# Tuning a minibinder against a Rhodococcus STAS domain

A cysteine perched just ahead of a helix marks this site on a STAS domain-containing protein from Rhodococcus. Beyond it lies a largely helical surface rich in proline and methionine.

Target sequence: MKTVLGARPTRRAPAEKPALFSWAVEPEHGRLSVDSAPAADGILVVRISGDIDVTTLPSFGSHLEEAIDERLPFVLDLTDVQFFCASALPVLEIMSARAHRLAVPWAVTGNNALRRPLTAMNMAAAIPFCTDLEDAFRLVAGGMRQGGRSA

Starting binder, 90 residues: SFSMEELLLAILVTLLKRVRKYVDEEDMKELEKAIEEGDIKKAAVIALNALQKASKKLYEDSDVPDDTKRLMNEVVDELKRAVEKIVKSQ

Co-folded model of the target and the binder:
């Protein structure tokens, strides 16, 4: 897994096909937009937009892995994602296990497109889901104290 | 970054653990052997097969909520198409 040197979402720049092959245009992989910005108390907000479907799952997983491997506390903000394929749920679970192993405090916030499937698959305990950003920050901040020097 | 094959296998294994109650133990033994051999594509095919069988039993279980059954069928259909693509890729 490539984890160093933040590759931009466009590092797999599309090869534009000649117009005479317009029927053969292949979609690009990794059509997710990812924006990372610092917020209060050293917590990052990693915001993803676009559709999370089977073709973007590797990009989704890679961006999550990169965020976790930075070892900084973060909130994954998925509120602008309108479509989650069902297979995105186990990806979140896999990454939650990684964050746990690396002691990285994190939380995910999103909308009903994510909340309802999480409940239906009984994954709510495994994935730190919050209904709004404020609660996500509180959860992450609490994890920083538990993982550090507070008891 | 993940290769598609490695990600699909990880997804399949995670789901098999969640529905372990319905999983054929012989399928798990075959899967473990393929993983030990390092044959990721073969392991993904074995895991998909095991998950499809487990999903059918889950669907027939009257104690499982309808939402769970529908979502599991969606996941299995998505993964079937994805595994088929990696088997056909060069």
């Amino acid at each position: 897994m490539k984890t160093v040197l933040g590759a931009r979402p466009t590092r797999r720049a599309p090869a534009e096909k000649p117009a005479l092959f317009s029927w053969a245009v292949e979609p690009e992989h990794g059509r997710l937009s990812v924006d990372s910005a610092p917020a209060a108390d050293g917590i990052l907000v990693v915001r993803i937009s676009g559709d999370i479907d089977v073709t973007t799952l590797p990009s989704f997983g890679s961006h999550l892995e990169e965020a976790i491997d930075e070892r900084l506390p973060f909130v994954l903000d998925l509120t602008d994602v309108q479509f989650f394929c069902a297979s995105a749920l186990p990806v979140l679970e896999i990454m939650s296990a990684r964050a746990h192993r690396l002691a990285v405090p994190w939380a995910v916030t999103g909308n009903n497109a994510l909340r309802r499937p999480l409940t239906a698959m009984n994954m709510a305990a495994a994935i730190p889901f919050c209904t709004d950003l404020e609660d996500a920050f509180r959860l992450v901040a609490g994890g920083m104290r538990q993982g550090g020097r507070s008891a | 970054s993940f290769s598609m094959e490695e990600l699909l296998l990880a997804i399949l294994v995670t789901l098999l653990k969640r529905v372990r109650k319905y999983v054929d133990e012989e399928d798990m033994k075959e899967l473990e052997k393929a993983i030990e051999e390092g044959d990721i594509k073969k392991a993904a095919v074995i895991a998909l097969n095991a998950l499809q069988k487990a999903s059918k039993k889950l669907y027939e279980d009257s104690d499982v909520p309808d939402d769970t059954k529908r979502l599991m069928n969606e996941v299995v259909d998505e993964l079937k198409r994805a595994v088929e693509k990696i088997v056909k890729s060069q």

All structures here are computed, and each verdict on binding is a prediction from a modeled interface rather than a measurement. Every variant changes the binder and is compared with the current lead it is built on, initially the starting design.

## 1. Leu71Met/Glu78Phe

Leu71 rests on target Pro117 and Met121, while Glu78 hydrogen-bonds to the backbone of Ala86 and Ser87. What does Leu71Met/Glu78Phe do?

Result: Computed binding goes down sharply. The binder shifts, with Met71 leaving target Met121 and Phe78 meeting Trp23. Phenylalanine cannot make glutamate's hydrogen bonds, a likely cost.

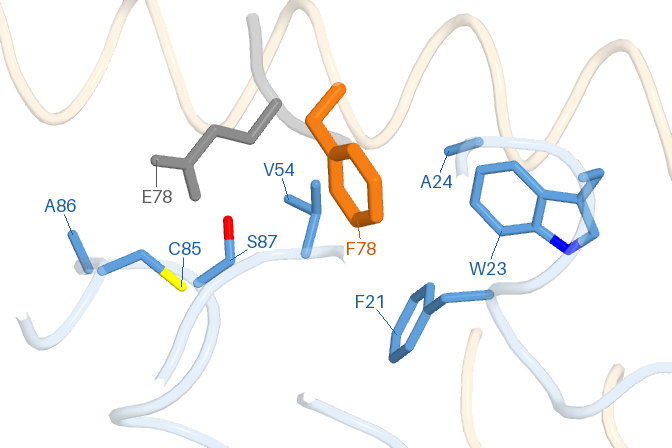
Glu78Phe, with the old side chain gray, the new one orange and target residues, including Trp23, Val54 and Ser87, blue. Each close-up shows one of several predicted models, with close polar atoms joined by dashes; the description keeps to bonds found in a majority of the models.

## 2. Met4Ile/Met72Arg

Met4 touches target Pro58, and Met72 touches Met121. How does Met4Ile/Met72Arg fare?

Result: It scores far below the current lead, with no reliable placement to interpret. A charge beside nonpolar target Met121 may be unfavorable.

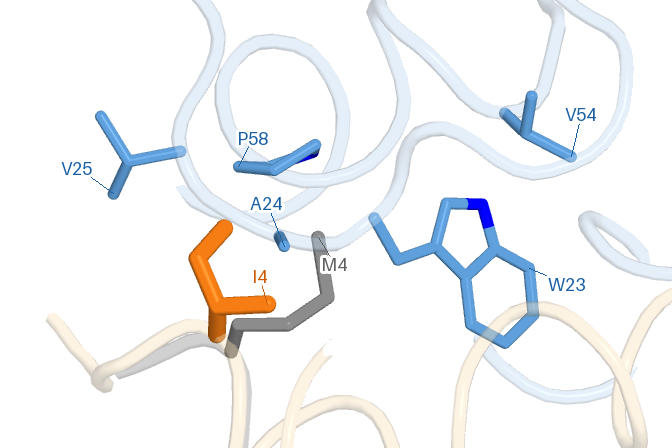
Met4Ile near target Trp23, Val54 and Pro58.

## 3. Arg18Tyr/Glu78Tyr

Arg18 forms a salt bridge with target Glu93, and Glu78 bonds to Ala86 and Ser87. What follows from Arg18Tyr/Glu78Tyr?

Result: A large predicted loss. The binding geometry is uncertain, but neutral rings probably substitute poorly for these charged groups.

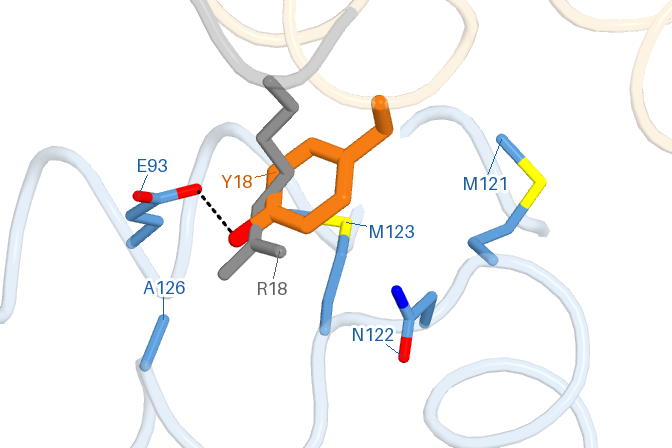
Arg18Tyr near target Glu93 and Met123.

## 4. Arg18Glu/Thr68Glu

Arg18 pairs with target Glu93, while Thr68 hydrogen-bonds to the Ala120 backbone. How does the site receive Arg18Glu/Thr68Glu?

Result: The variant is predicted to bind far more weakly. No dependable arrangement emerges, though Glu18 could repel target Glu93.

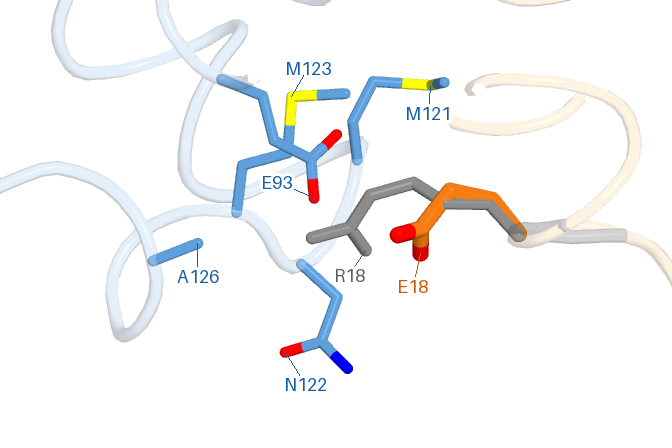
Arg18Glu, laid onto the earlier design's pose, near target Glu93 and Asn122.

## 5. Leu71Asn/Met72Leu

Leu71 and Met72 both lean on target Met121. What happens with Leu71Asn/Met72Leu?

Result: The pair is predicted to be strongly deleterious. Its contacts cannot be assigned, but polar asparagine may suit this greasy patch poorly.

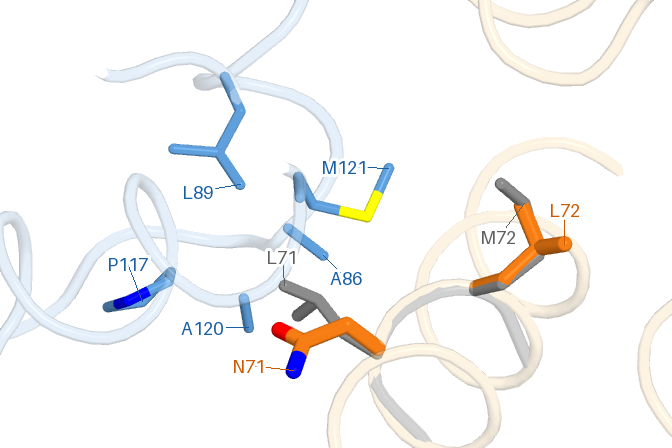
Leu71Asn/Met72Leu, laid onto the earlier design's pose, near target Pro117 and Met121.

## 6. Arg18Gln/Thr68Val

Besides its salt bridge, Arg18 bonds to the target backbone at Met121 and Asn122, as Thr68 does at Ala120. Where does Arg18Gln/Thr68Val land?

Result: It scores far below the current lead. In a shifted pose, Gln18 hydrogen-bonds to target Glu93 and Val68 only grazes Ala120. Losing the charge pair and backbone bonds probably matters.

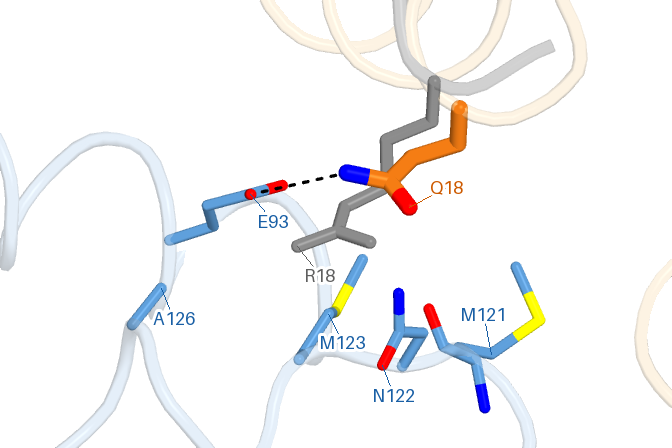
Arg18Gln beside target Glu93 and Met123.

## 7. Leu71Tyr/Leu79His

Leu71 covers target Pro117 and Met121, whereas Leu79 hardly reaches Ser87. What does Leu71Tyr/Leu79His bring?

Result: Computed binding goes down steeply. Tyr71 and His79 hydrogen-bond to target Ala86 and Ser87, respectively, but the binder moves and its Phe2 and Met4 lose contacts, which may outweigh the new bonds.

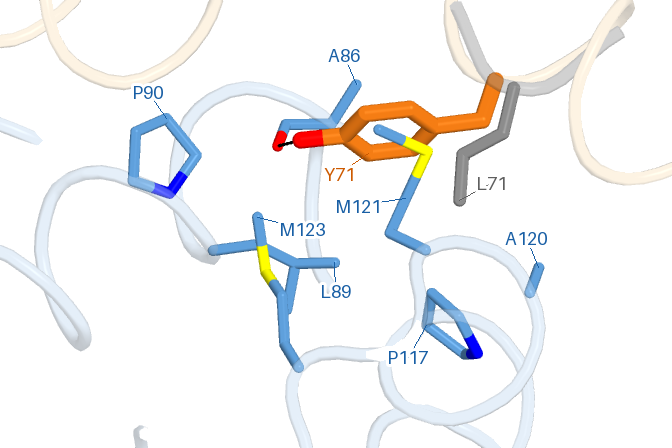
Leu71Tyr among target Ala86, Leu89 and Met121.

## 8. Phe2Trp/Glu74Gln

Phe2, in a loop, lies against target Gly61, Glu65 and Met95, and Glu74 touches Ala86. How does Phe2Trp/Glu74Gln compare?

Result: A predicted gain, and this becomes the current lead. Trp2 rests on target Ser62 and Met95, Gln74 stays on Ala86, and Leu71 reaches Leu89. The broader ring or the removed charge could be responsible.

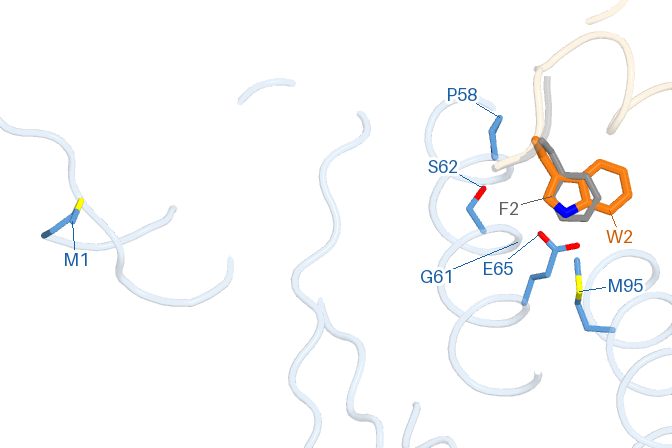
Phe2Trp near target Ser62, Glu65 and Met95.

## 9. Leu15Ile/Arg18Lys

Leu15 touches target Pro90, and Arg18 pairs with Glu93. What is the effect of Leu15Ile/Arg18Lys?

Result: It is predicted to be roughly neutral and is not carried forward. Ile15 still meets target Pro90 and Lys18 keeps the salt bridge, suggesting that the lost Met121 backbone bond is dispensable.

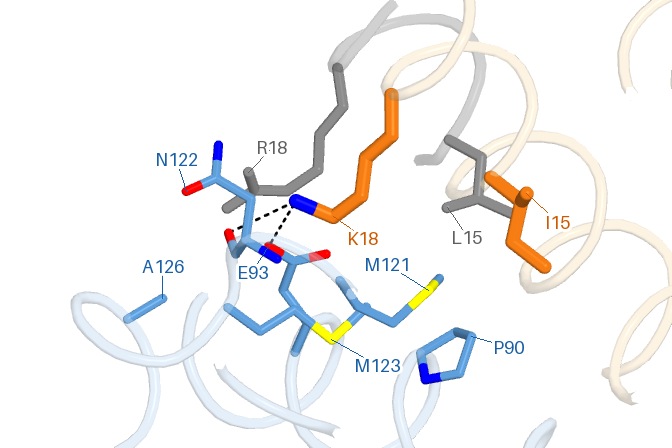
Leu15Ile/Arg18Lys beside target Pro90 and Glu93.

## 10. Leu71Ile/Val75Tyr

Leu71 contacts target Leu89, Pro117 and Met121, while Val75 meets Ala86. What comes of Leu71Ile/Val75Tyr?

Result: A large predicted loss. Ile71 gives up target Leu89, and Tyr75 extends to Ser87, Pro90 and Met121. The binder shifts, perhaps to accommodate the rigid ring.

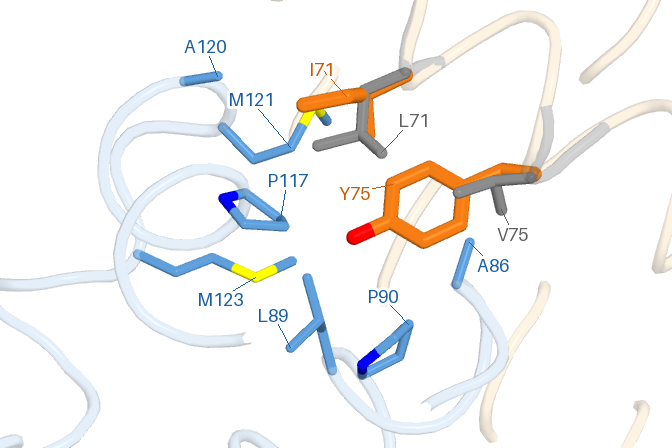
Leu71Ile/Val75Tyr near target Ala86, Pro90 and Met121, with the old binder laid onto the new pose.

## 11. Leu7Phe/Glu78Asn

Leu7 nestles against target Leu57, Pro58 and Val91, and Glu78 bonds to Ala86 and Ser87. How does Leu7Phe/Glu78Asn do?

Result: It is predicted to bind much more weakly. Phe7 trades target Leu57 for Gly61 and Met95. Asn78 loses the hydrogen bonds, probably through its shorter reach and missing charge.

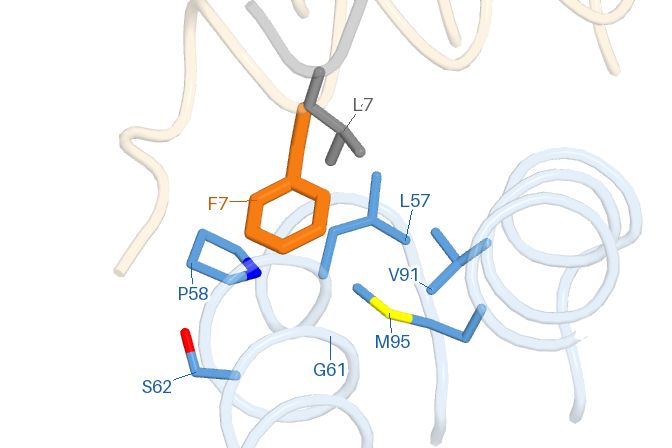
Leu7Phe among target Pro58, Val91 and Met95.

## 12. Ile11Met/Arg18Gln

Ile11 sits on target Pro90 and Val91, and Arg18 pairs with Glu93. What about Ile11Met/Arg18Gln?

Result: Computed binding goes down greatly. The pose moves and Met11 adds target Ser87. Gln18 again forfeits the salt bridge, a plausible cause shared with variant 6.

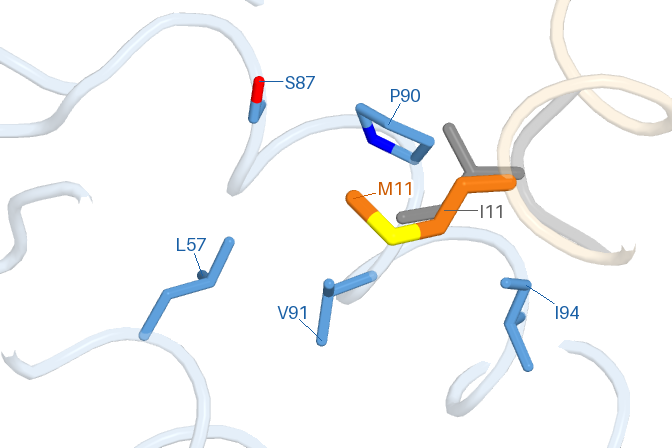
Ile11Met near target Ser87, Pro90 and Val91.

## 13. Leu71Val/Val75Met

Leu71 spans target Leu89, Pro117 and Met121, while Val75, a turn away, touches Ala86. Where does Leu71Val/Val75Met fall?

Result: It scores above the current lead and replaces it. Val71 keeps target Pro117 and Met121, while Met75 contacts Ala86, Leu89, Pro90 and Met121. Flexible methionine may fill this nonpolar space more comfortably than tyrosine, though neither change is tested alone.

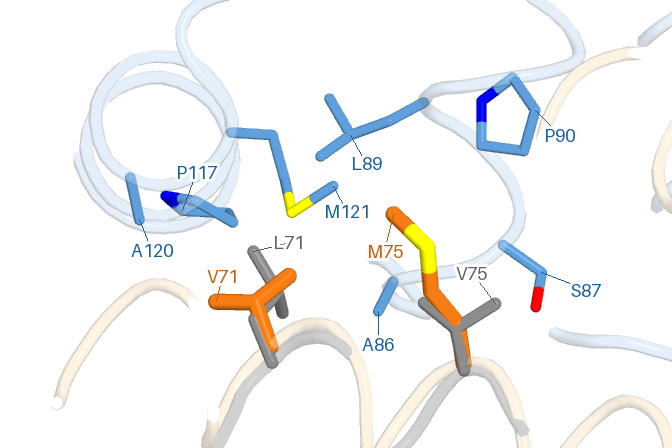
Leu71Val/Val75Met among target Leu89, Pro90 and Met121.

## 14. Met75Ile/Glu78Leu

Met75 lies across target Ala86, Leu89, Pro90 and Met121, beside Glu78 and its bonds to Ala86 and Ser87. What does Met75Ile/Glu78Leu yield?

Result: The pair is predicted to be strongly deleterious. Ile75 misses target Leu89 and Pro90, and Leu78 retains only Val54. Lost packing and lost hydrogen bonds may both contribute.

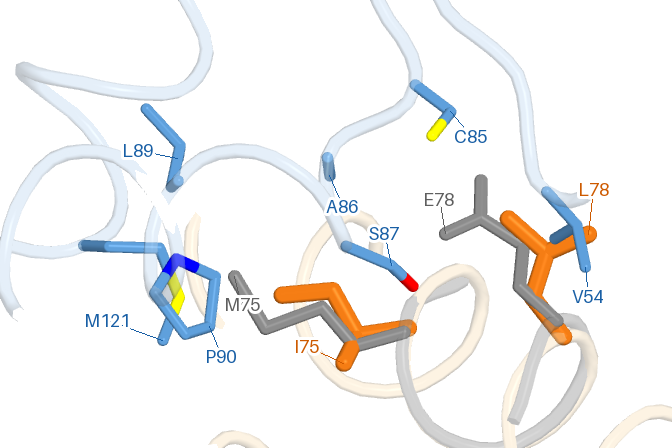
Met75Ile/Glu78Leu near target Val54, Ala86 and Met121.

## 15. Trp2Ser/Glu78Asp

Trp2 engages target Ser62, Glu65 and Met95, while Glu78 lies along Val54 and Cys85 and bonds to Ala86 and Ser87. How does Trp2Ser/Glu78Asp fare?

Result: Computed binding goes down. Ser2 makes no lasting contact, and Asp78 touches only target Val54. Aspartate keeps the charge but seems too short for the hydrogen bonds.

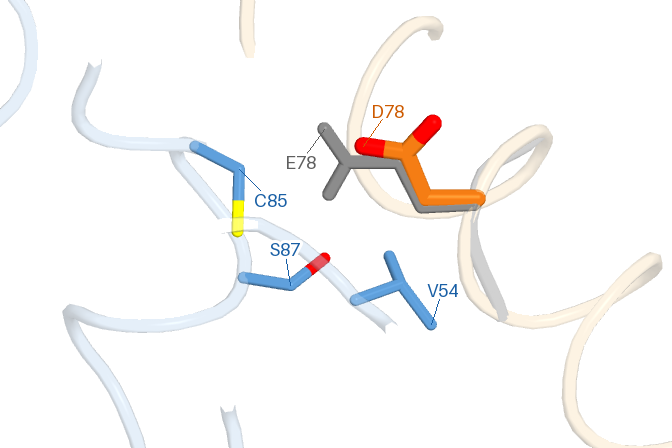
Glu78Asp near target Val54, Cys85 and Ser87, with the old binder laid onto the new pose.

## 16. Trp2Ile/Glu78Lys

With Trp2 on target Met95 and Glu78 bonded to Ala86 and Ser87, what does Trp2Ile/Glu78Lys do?

Result: It scores far below the current lead. The binder shifts, Ile2 finds no stable partner, and Lys78 merely brushes target Val54 and Ser87. A positive charge probably suits this spot poorly, since the exposed backbone amides at a helix's start favor hydrogen-bond acceptors.

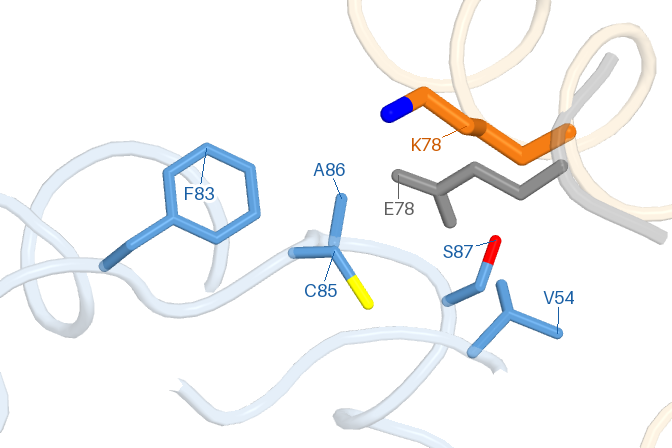
Glu78Lys near target Val54, Ala86 and Ser87.

## 17. Leu15Ile/Thr68Ile

Leu15 meets target Pro90, and Thr68 bonds to the Ala120 backbone. What follows from Leu15Ile/Thr68Ile?

Result: A predicted loss. Ile15 keeps target Pro90, while Ile68, lacking a hydroxyl, only skims Ala120 and Met121. Leu15Ile also appears in neutral variant 9, so Thr68Ile is the likelier cause.

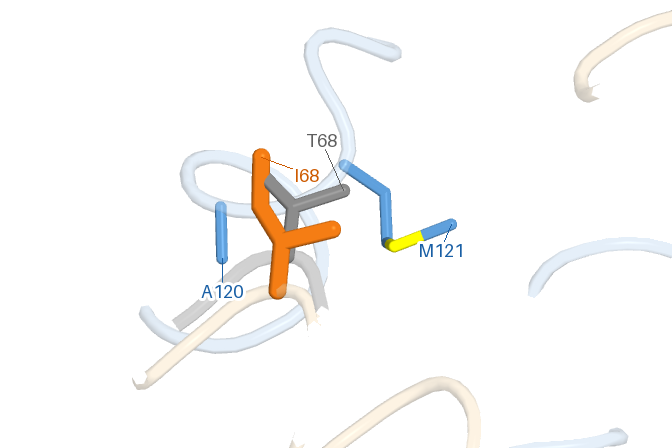
Thr68Ile beside target Ala120 and Met121.

## What this target wants

The best design is variant 13, which carries Phe2Trp/Leu71Val/Glu74Gln/Val75Met and is predicted to bind more tightly than the start.

Final sequence: SWSMEELLLAILVTLLKRVRKYVDEEDMKELEKAIEEGDIKKAAVIALNALQKASKKLYEDSDVPDDTKRVMNQMVDELKRAVEKIVKSQ

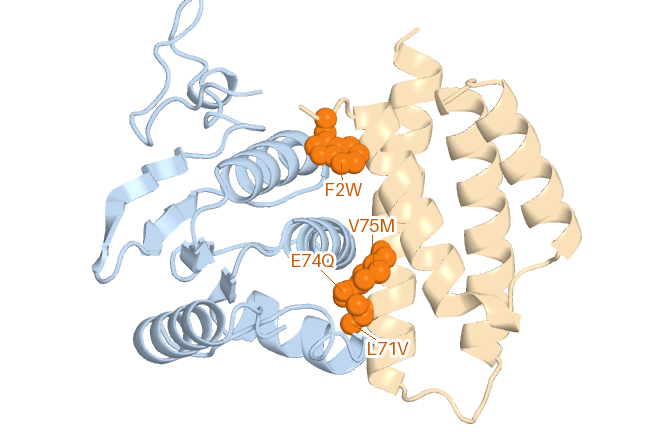
The final complex, with the target pale blue, the binder pale orange and side chains that differ from the start as orange spheres.

Because changes come in pairs, preferences at single positions are inferences. The predictions favor a nonpolar center, with binder Leu7, Ile11 and Leu15 on one helix covering target Pro58, Pro90 and Val91. On another helix, compact Val71 and flexible Met75 together cover target Leu89, Pro117 and Met121. A large aromatic at binder position 2 is favored against target Met95, here accompanied by neutral Gln74.

Around that center, the predictions favor three polar anchors on the binder: arginine or lysine at 18 for target Glu93, threonine at 68 for the Ala120 backbone, and glutamate at 78 for the helix start after Cys85. They disfavor giving up these anchors, shrinking position 2, or placing tyrosine at 71 or 75, even where new contacts appear.